Student: The target is a cytochrome b5 heme-binding domain-containing protein from core chlorophytes: MSLELTLDQLKAFDGSKPEGTIYISVKGVIYDVTSGSDFYGPGSGYHIFAGKEASRALALMSLKQEDCTGNLEGLTEAQLETLASWEAKFALKYQVVGRLLQVDAEGRAVWDYSSAAC

The starting design is a 90-residue minibinder: MKYYELVKKGKTVEEKMKVIAKMTIKEFLEFGKEVVEAAKNDPELYQKAMAAYLMAGMFSDYSEEEFKKNMVVKQAIKLLAKVVLKLENQ

Here is the predicted structure of the unmutated complex.
């Protein structure tokens, strides 16, 4: 079954629970990256992505917390291709567990990932 | 620092990138470790070297051909070359 998590719900899957479960969202697709805890677990180099939507940060090659968003505005074509390489890696290596539920007050999706495909 | 010294022989970012792009995955990963070590006393360069090393390393299970085509790897090569140049100019 596929999960639908808000950003707040996603934050709980940062490896801090007893189960050690780590989720990362890339372009709104949530991956179980628990097997990669050497990278994403507490104290590790990529832990800033644990429980986060990481699309912008991955496109920018950034380890800054402020870049952990789904906002793809202003990215260059090369940065969008970099993100596509990450998408391919996550899809190959990790199991999809669901999708990110991001809506505004009118119930519409907040992050526009469709512009990354063009 | 065997690979670091080889890359230093290139005088420009572009020359350094050409040297790095010829490396195998194994050589690239050793080079990345060398750059991180070289940058350890400069927090900004250390962070950039670490990001490039770790992020490209996530693709180390690809074939040599697919590794070289990968955009994350290409961007990491450029970033590492820039770090080496900046360290030289300190």

How does it sit?

Tutor: Every structure and binding effect here is computed, not measured. Binder helix 4 lays A51, L54, M55, M58 and F59 across a largely nonpolar patch that includes target Y46, M61, L63 and W86. In a loop, binder D61 forms a salt bridge with target K89, while helix 6 brings in M71, V72 and Q75.

Student: Binder M71 touches target A78, E81 and T82. What does M71Q do?

Tutor: Predicted binding is about the same, so the starting design remains our baseline, the best so far. Glutamine still reaches E81 and T82, suggesting that the A78 contact is dispensable.

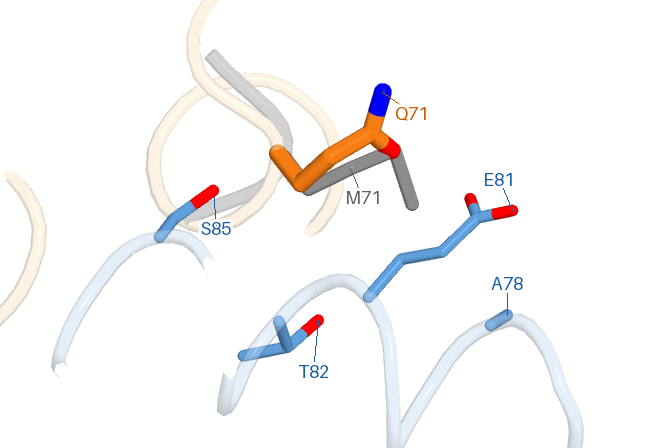
M71Q is shown with the old side chain gray, the new one orange, and target A78, E81, T82 and S85 blue. Each close-up shows one of several predicted models, with close polar atoms joined by dashes; the text counts only contacts that most of the models share.

Student: And M55S? This methionine lies against target Y46, F49, M61, L63 and W86, with a backbone hydrogen bond to Y46.

Tutor: Computed binding goes up, and this variant becomes the baseline. Serine keeps the backbone bond and adds another hydrogen bond to Y46. Binder Q75 now bonds to the target A59 backbone, and binder A76 meets target M61. A smaller residue may let both helices settle closer.

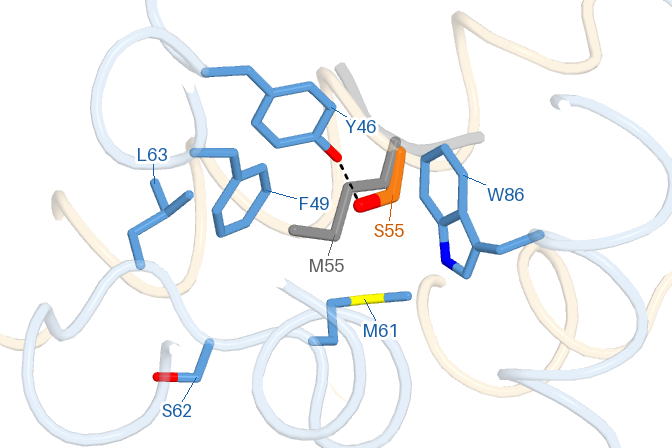
M55S appears among target Y46, F49, M61, L63 and W86.

Student: Binder V72 now rests on target T82 and W86. What about V72L?

Tutor: Predicted binding is weaker. Leucine adds target S85, but binder F59 loses S85 and W86, and binder S55 loses its added hydrogen bond. The longer side chain probably displaces its neighbor.

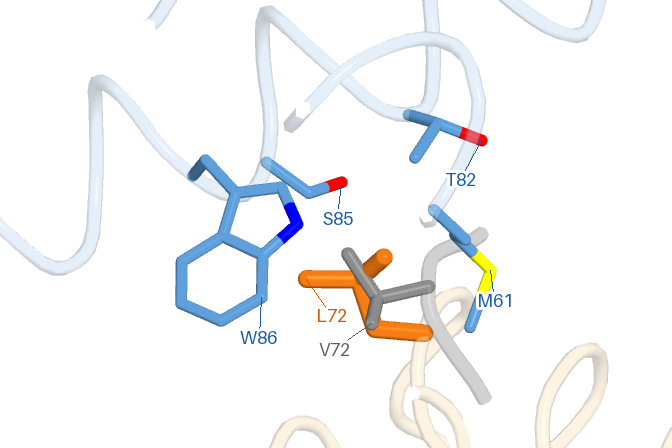
V72L is drawn with target M61, T82, S85 and W86.

Student: What happens with M71K, where the methionine touches target A78 and E81?

Tutor: Computed binding hardly moves, so methionine stays. Lysine forms a salt bridge with E81, but the cost of stripping water from the charges may cancel the benefit.

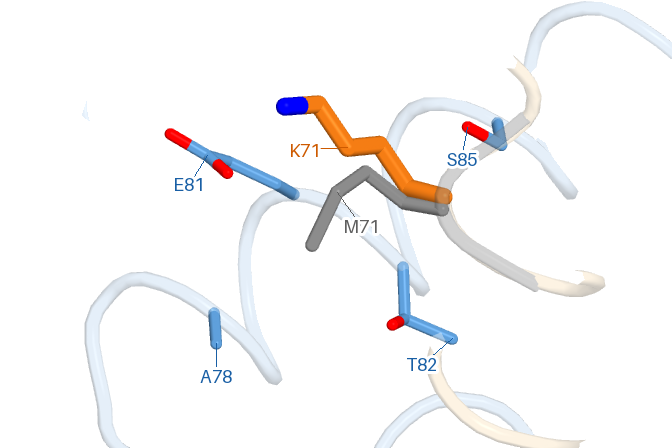
M71K is shown beside target A78, E81 and T82.

Student: Binder L54 covers target G45 and Y46. How does L54R fare?

Tutor: It is far inferior by the score. Arginine still touches Y46 and makes a backbone hydrogen bond to it, but leaves G45, and binder M58, Q75 and A76 lose contacts. A long, charged side chain seems to disturb the wider fit.

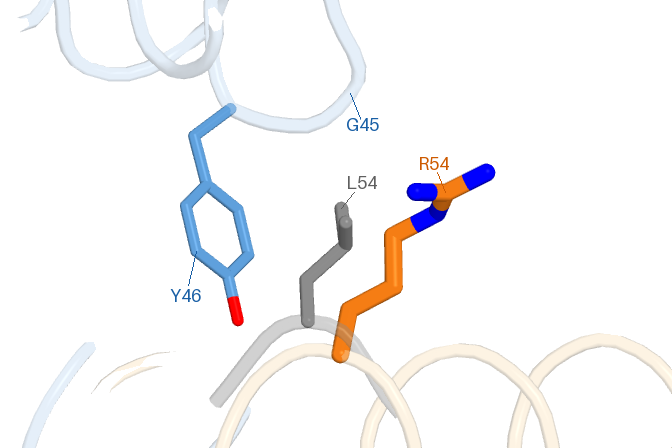
L54R appears next to target G45 and Y46.

Student: Suppose that leucine changes through L54V, together with Q75I. The glutamine touches target M61 and hydrogen-bonds to target T82 and the A59 backbone.

Tutor: Predicted binding is much weaker. Valine trades target G45 for F39, while isoleucine touches M61 and T82 without either hydrogen bond. Losing those bonds plausibly hurts, though either replacement could be responsible.

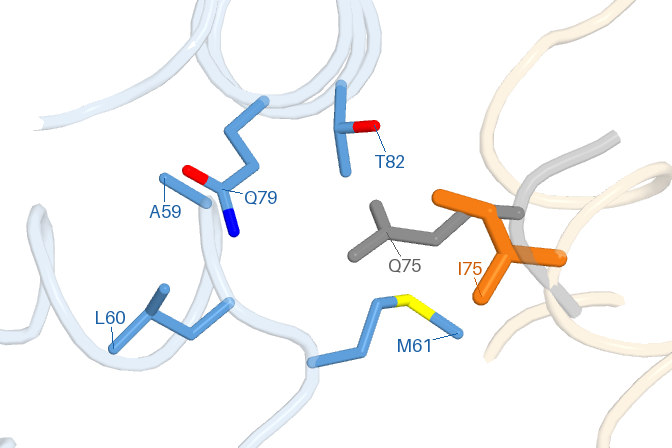
Q75I is drawn with target A59, M61 and T82.

Student: What of D42N, in a binder loop with no lasting target contact?

Tutor: Computed binding is essentially unchanged, and D42 stays. Asparagine also has no steady partner on the target, so this charge probably matters little.

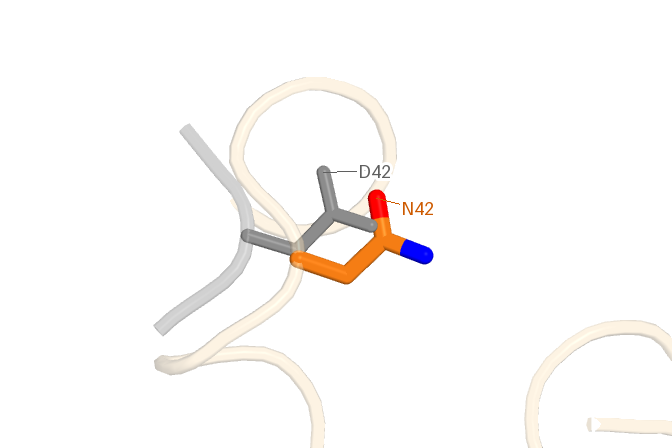
D42N is shown with no target residue near enough to draw.

Student: Binder Q47 only grazes target L63. What does Q47F bring?

Tutor: It is predicted to diminish binding. The ring reaches target L63 and K64, but binder M58 no longer packs against target K89, and binder Q75 loses its bond to target A59. Bulk at this edge may tilt the binder.

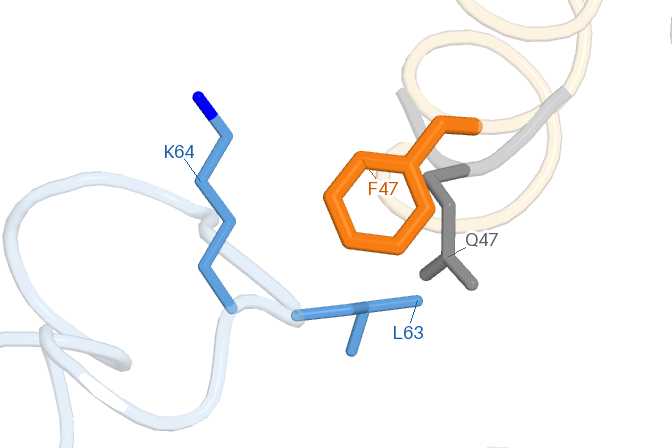
Q47F appears beside target L63 and K64.

Student: And A76M, where the alanine sits against target M61?

Tutor: Computed binding goes down. Despite its length, methionine only brushes M61, and binder Q75 loses its hold on target A59 and M61. There appears to be room here only for something small.

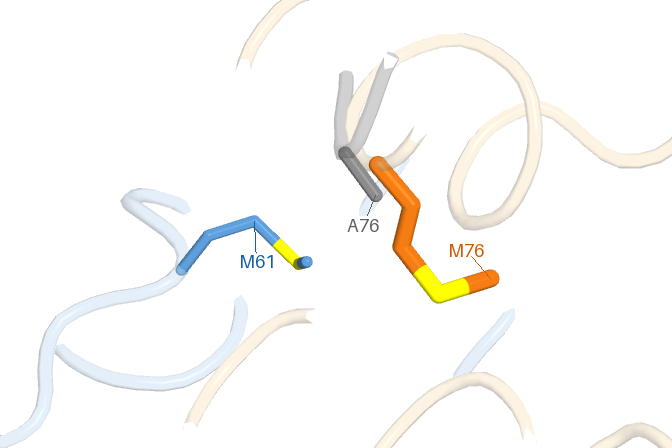
A76M is drawn with target M61.

Student: Binder F59 lies on target S85, W86 and K89. What follows from F59S?

Tutor: Predicted binding is far weaker, and the binder cannot be placed reliably, so there are no new contacts to interpret. The ring is probably an anchor that a small polar residue cannot replace.

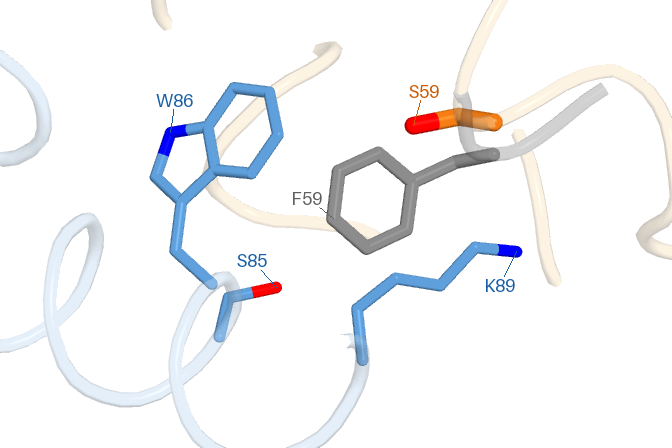
F59S is shown with target S85, W86 and K89.

Student: How about A51K? The alanine touches target M61 and L63.

Tutor: Computed binding goes down sharply. Lysine keeps both contacts and hydrogen-bonds to the M61 backbone, yet binder Q75 and A76 come away from M61. Its bulk may spoil the way the two helices share that methionine.

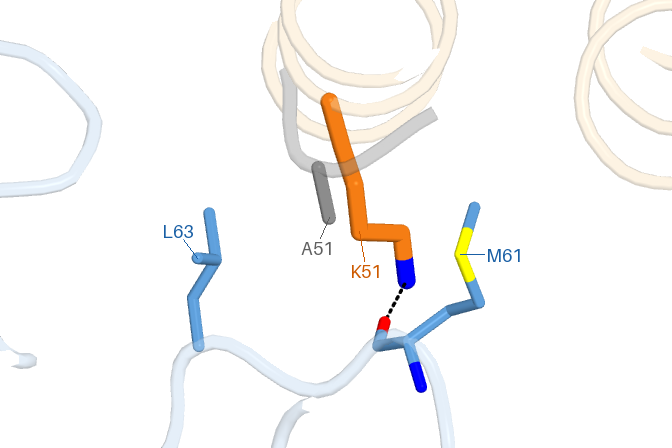
A51K appears with target M61 and L63.

Student: Binder M71 still touches target A78 and E81. What does M71A do?

Tutor: This variant is superior by the score, so the baseline now carries M55S and M71A. Alanine touches only E81, and the contacts don't explain the gain. Alanine favors helices and has no flexible side chain to immobilize, which might distinguish it from methionine, glutamine and lysine.

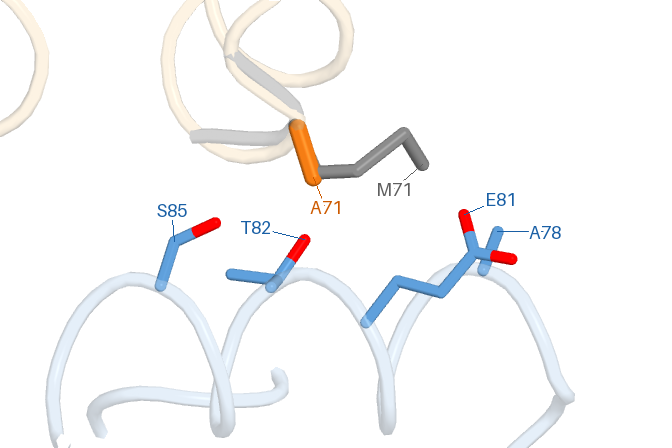
M71A is drawn near target A78, E81 and T82.

Student: Consider F59W with D61L. The phenylalanine contacts target S85, W86 and K89, and the aspartate pairs with that lysine.

Tutor: Together they are predicted to diminish binding greatly, and no trustworthy arrangement of the complex emerges. Tryptophan may be too large, and leucine cannot form the salt bridge, but their effects cannot be separated.

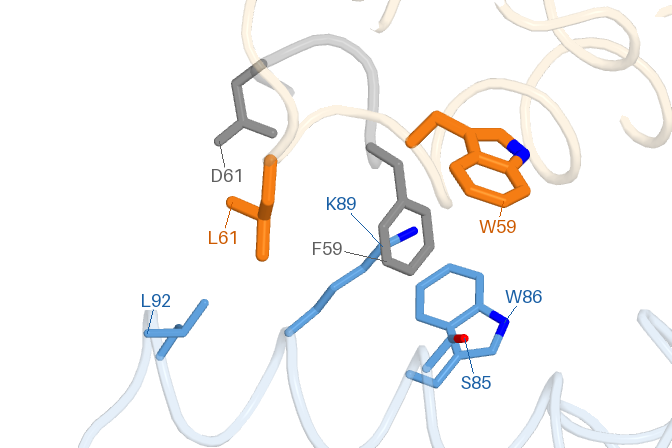
F59W and D61L are shown with target S85, W86, K89 and L92.

Student: What about A51P with S55H? The alanine touches target M61 and L63, while the serine bonds to target Y46 and touches M61 and W86.

Tutor: The pair is far inferior by the score. Histidine keeps the Y46 bonds and adds packing, but proline loses M61, and binder Q47 and M50 lose target L63. Proline may distort helix 4, histidine may crowd the site, or both.

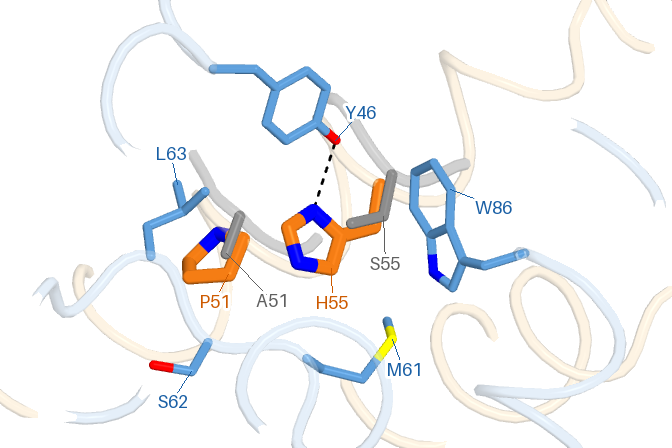
A51P and S55H appear among target Y46, M61, L63 and W86.

Student: Binder Q75 hydrogen-bonds to target A59 and T82 and leans on M61 and T82. What does Q75V do?

Tutor: Predicted binding is weaker. Valine retains only target M61, which binder A51 and A76 no longer touch. This single replacement suggests that glutamine's reach and polar tip are useful here.

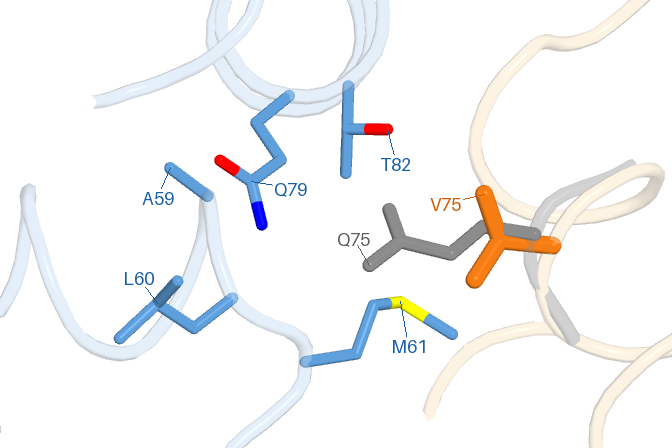
Q75V is drawn with target A59, M61 and T82.

Student: And Y53K with M58V? The tyrosine has no persistent target contact. The methionine touches target F39, Y46, W86 and K89, with a backbone hydrogen bond to K89.

Tutor: Predicted binding is much stronger, and both replacements join the baseline. Lysine stays off the interface, and valine keeps all of methionine's partners. Binder A51 gains a backbone hydrogen bond to target Y46, while binder S55 loses its added bond to Y46 and its contact with target M61. Compact valine may fit the aromatic patch more snugly, but lysine could contribute indirectly, so neither gets sole credit.

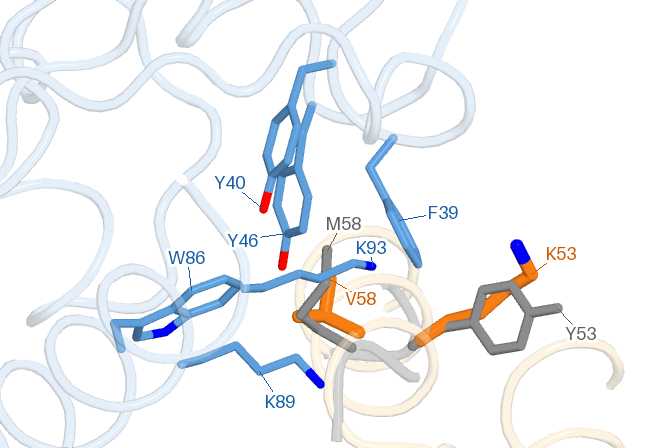
Y53K and M58V are shown with target F39, Y46, W86 and K89.

Student: Which design is best overall?

Tutor: The one carrying Y53K, M55S, M58V and M71A. Its interface is confidently modelled, and its predicted binding is far stronger than the starting design's. Its sequence is: MKYYELVKKGKTVEEKMKVIAKMTIKEFLEFGKEVVEAAKNDPELYQKAMAAKLSAGVFSDYSEEEFKKNAVVKQAIKLLAKVVLKLENQ

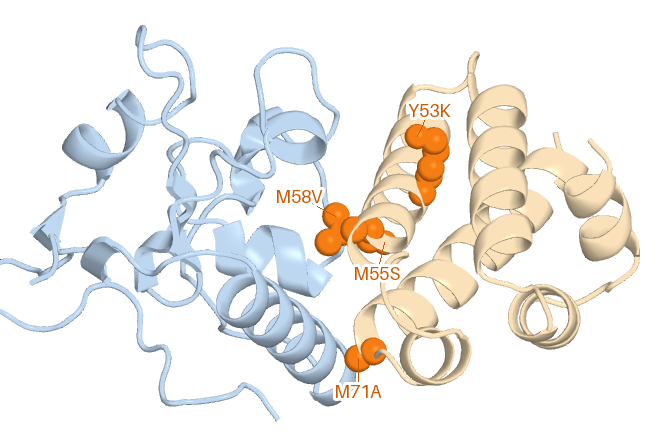
The whole final complex has the target pale blue, the binder pale orange, and side chains that differ from the start as orange spheres.

Student: So what does this target want from a binder?

Tutor: The predictions favor nonpolar side chains against its aromatic residues: binder L54 on target Y46, binder V58 among target F39, Y46 and W86, and binder F59 on W86. They favor small residues at binder positions 51, 55, 71 and 76, valine over leucine at 72, and glutamine at 75. Binder D61 supplies a negative partner for target K89, though its value is never isolated.

They disfavor long, charged side chains at binder positions 51 and 54, loss of the ring at 59, and extra bulk at 47, 72 or 76. On this surface, a larger residue that gains a contact of its own often costs its neighbors theirs.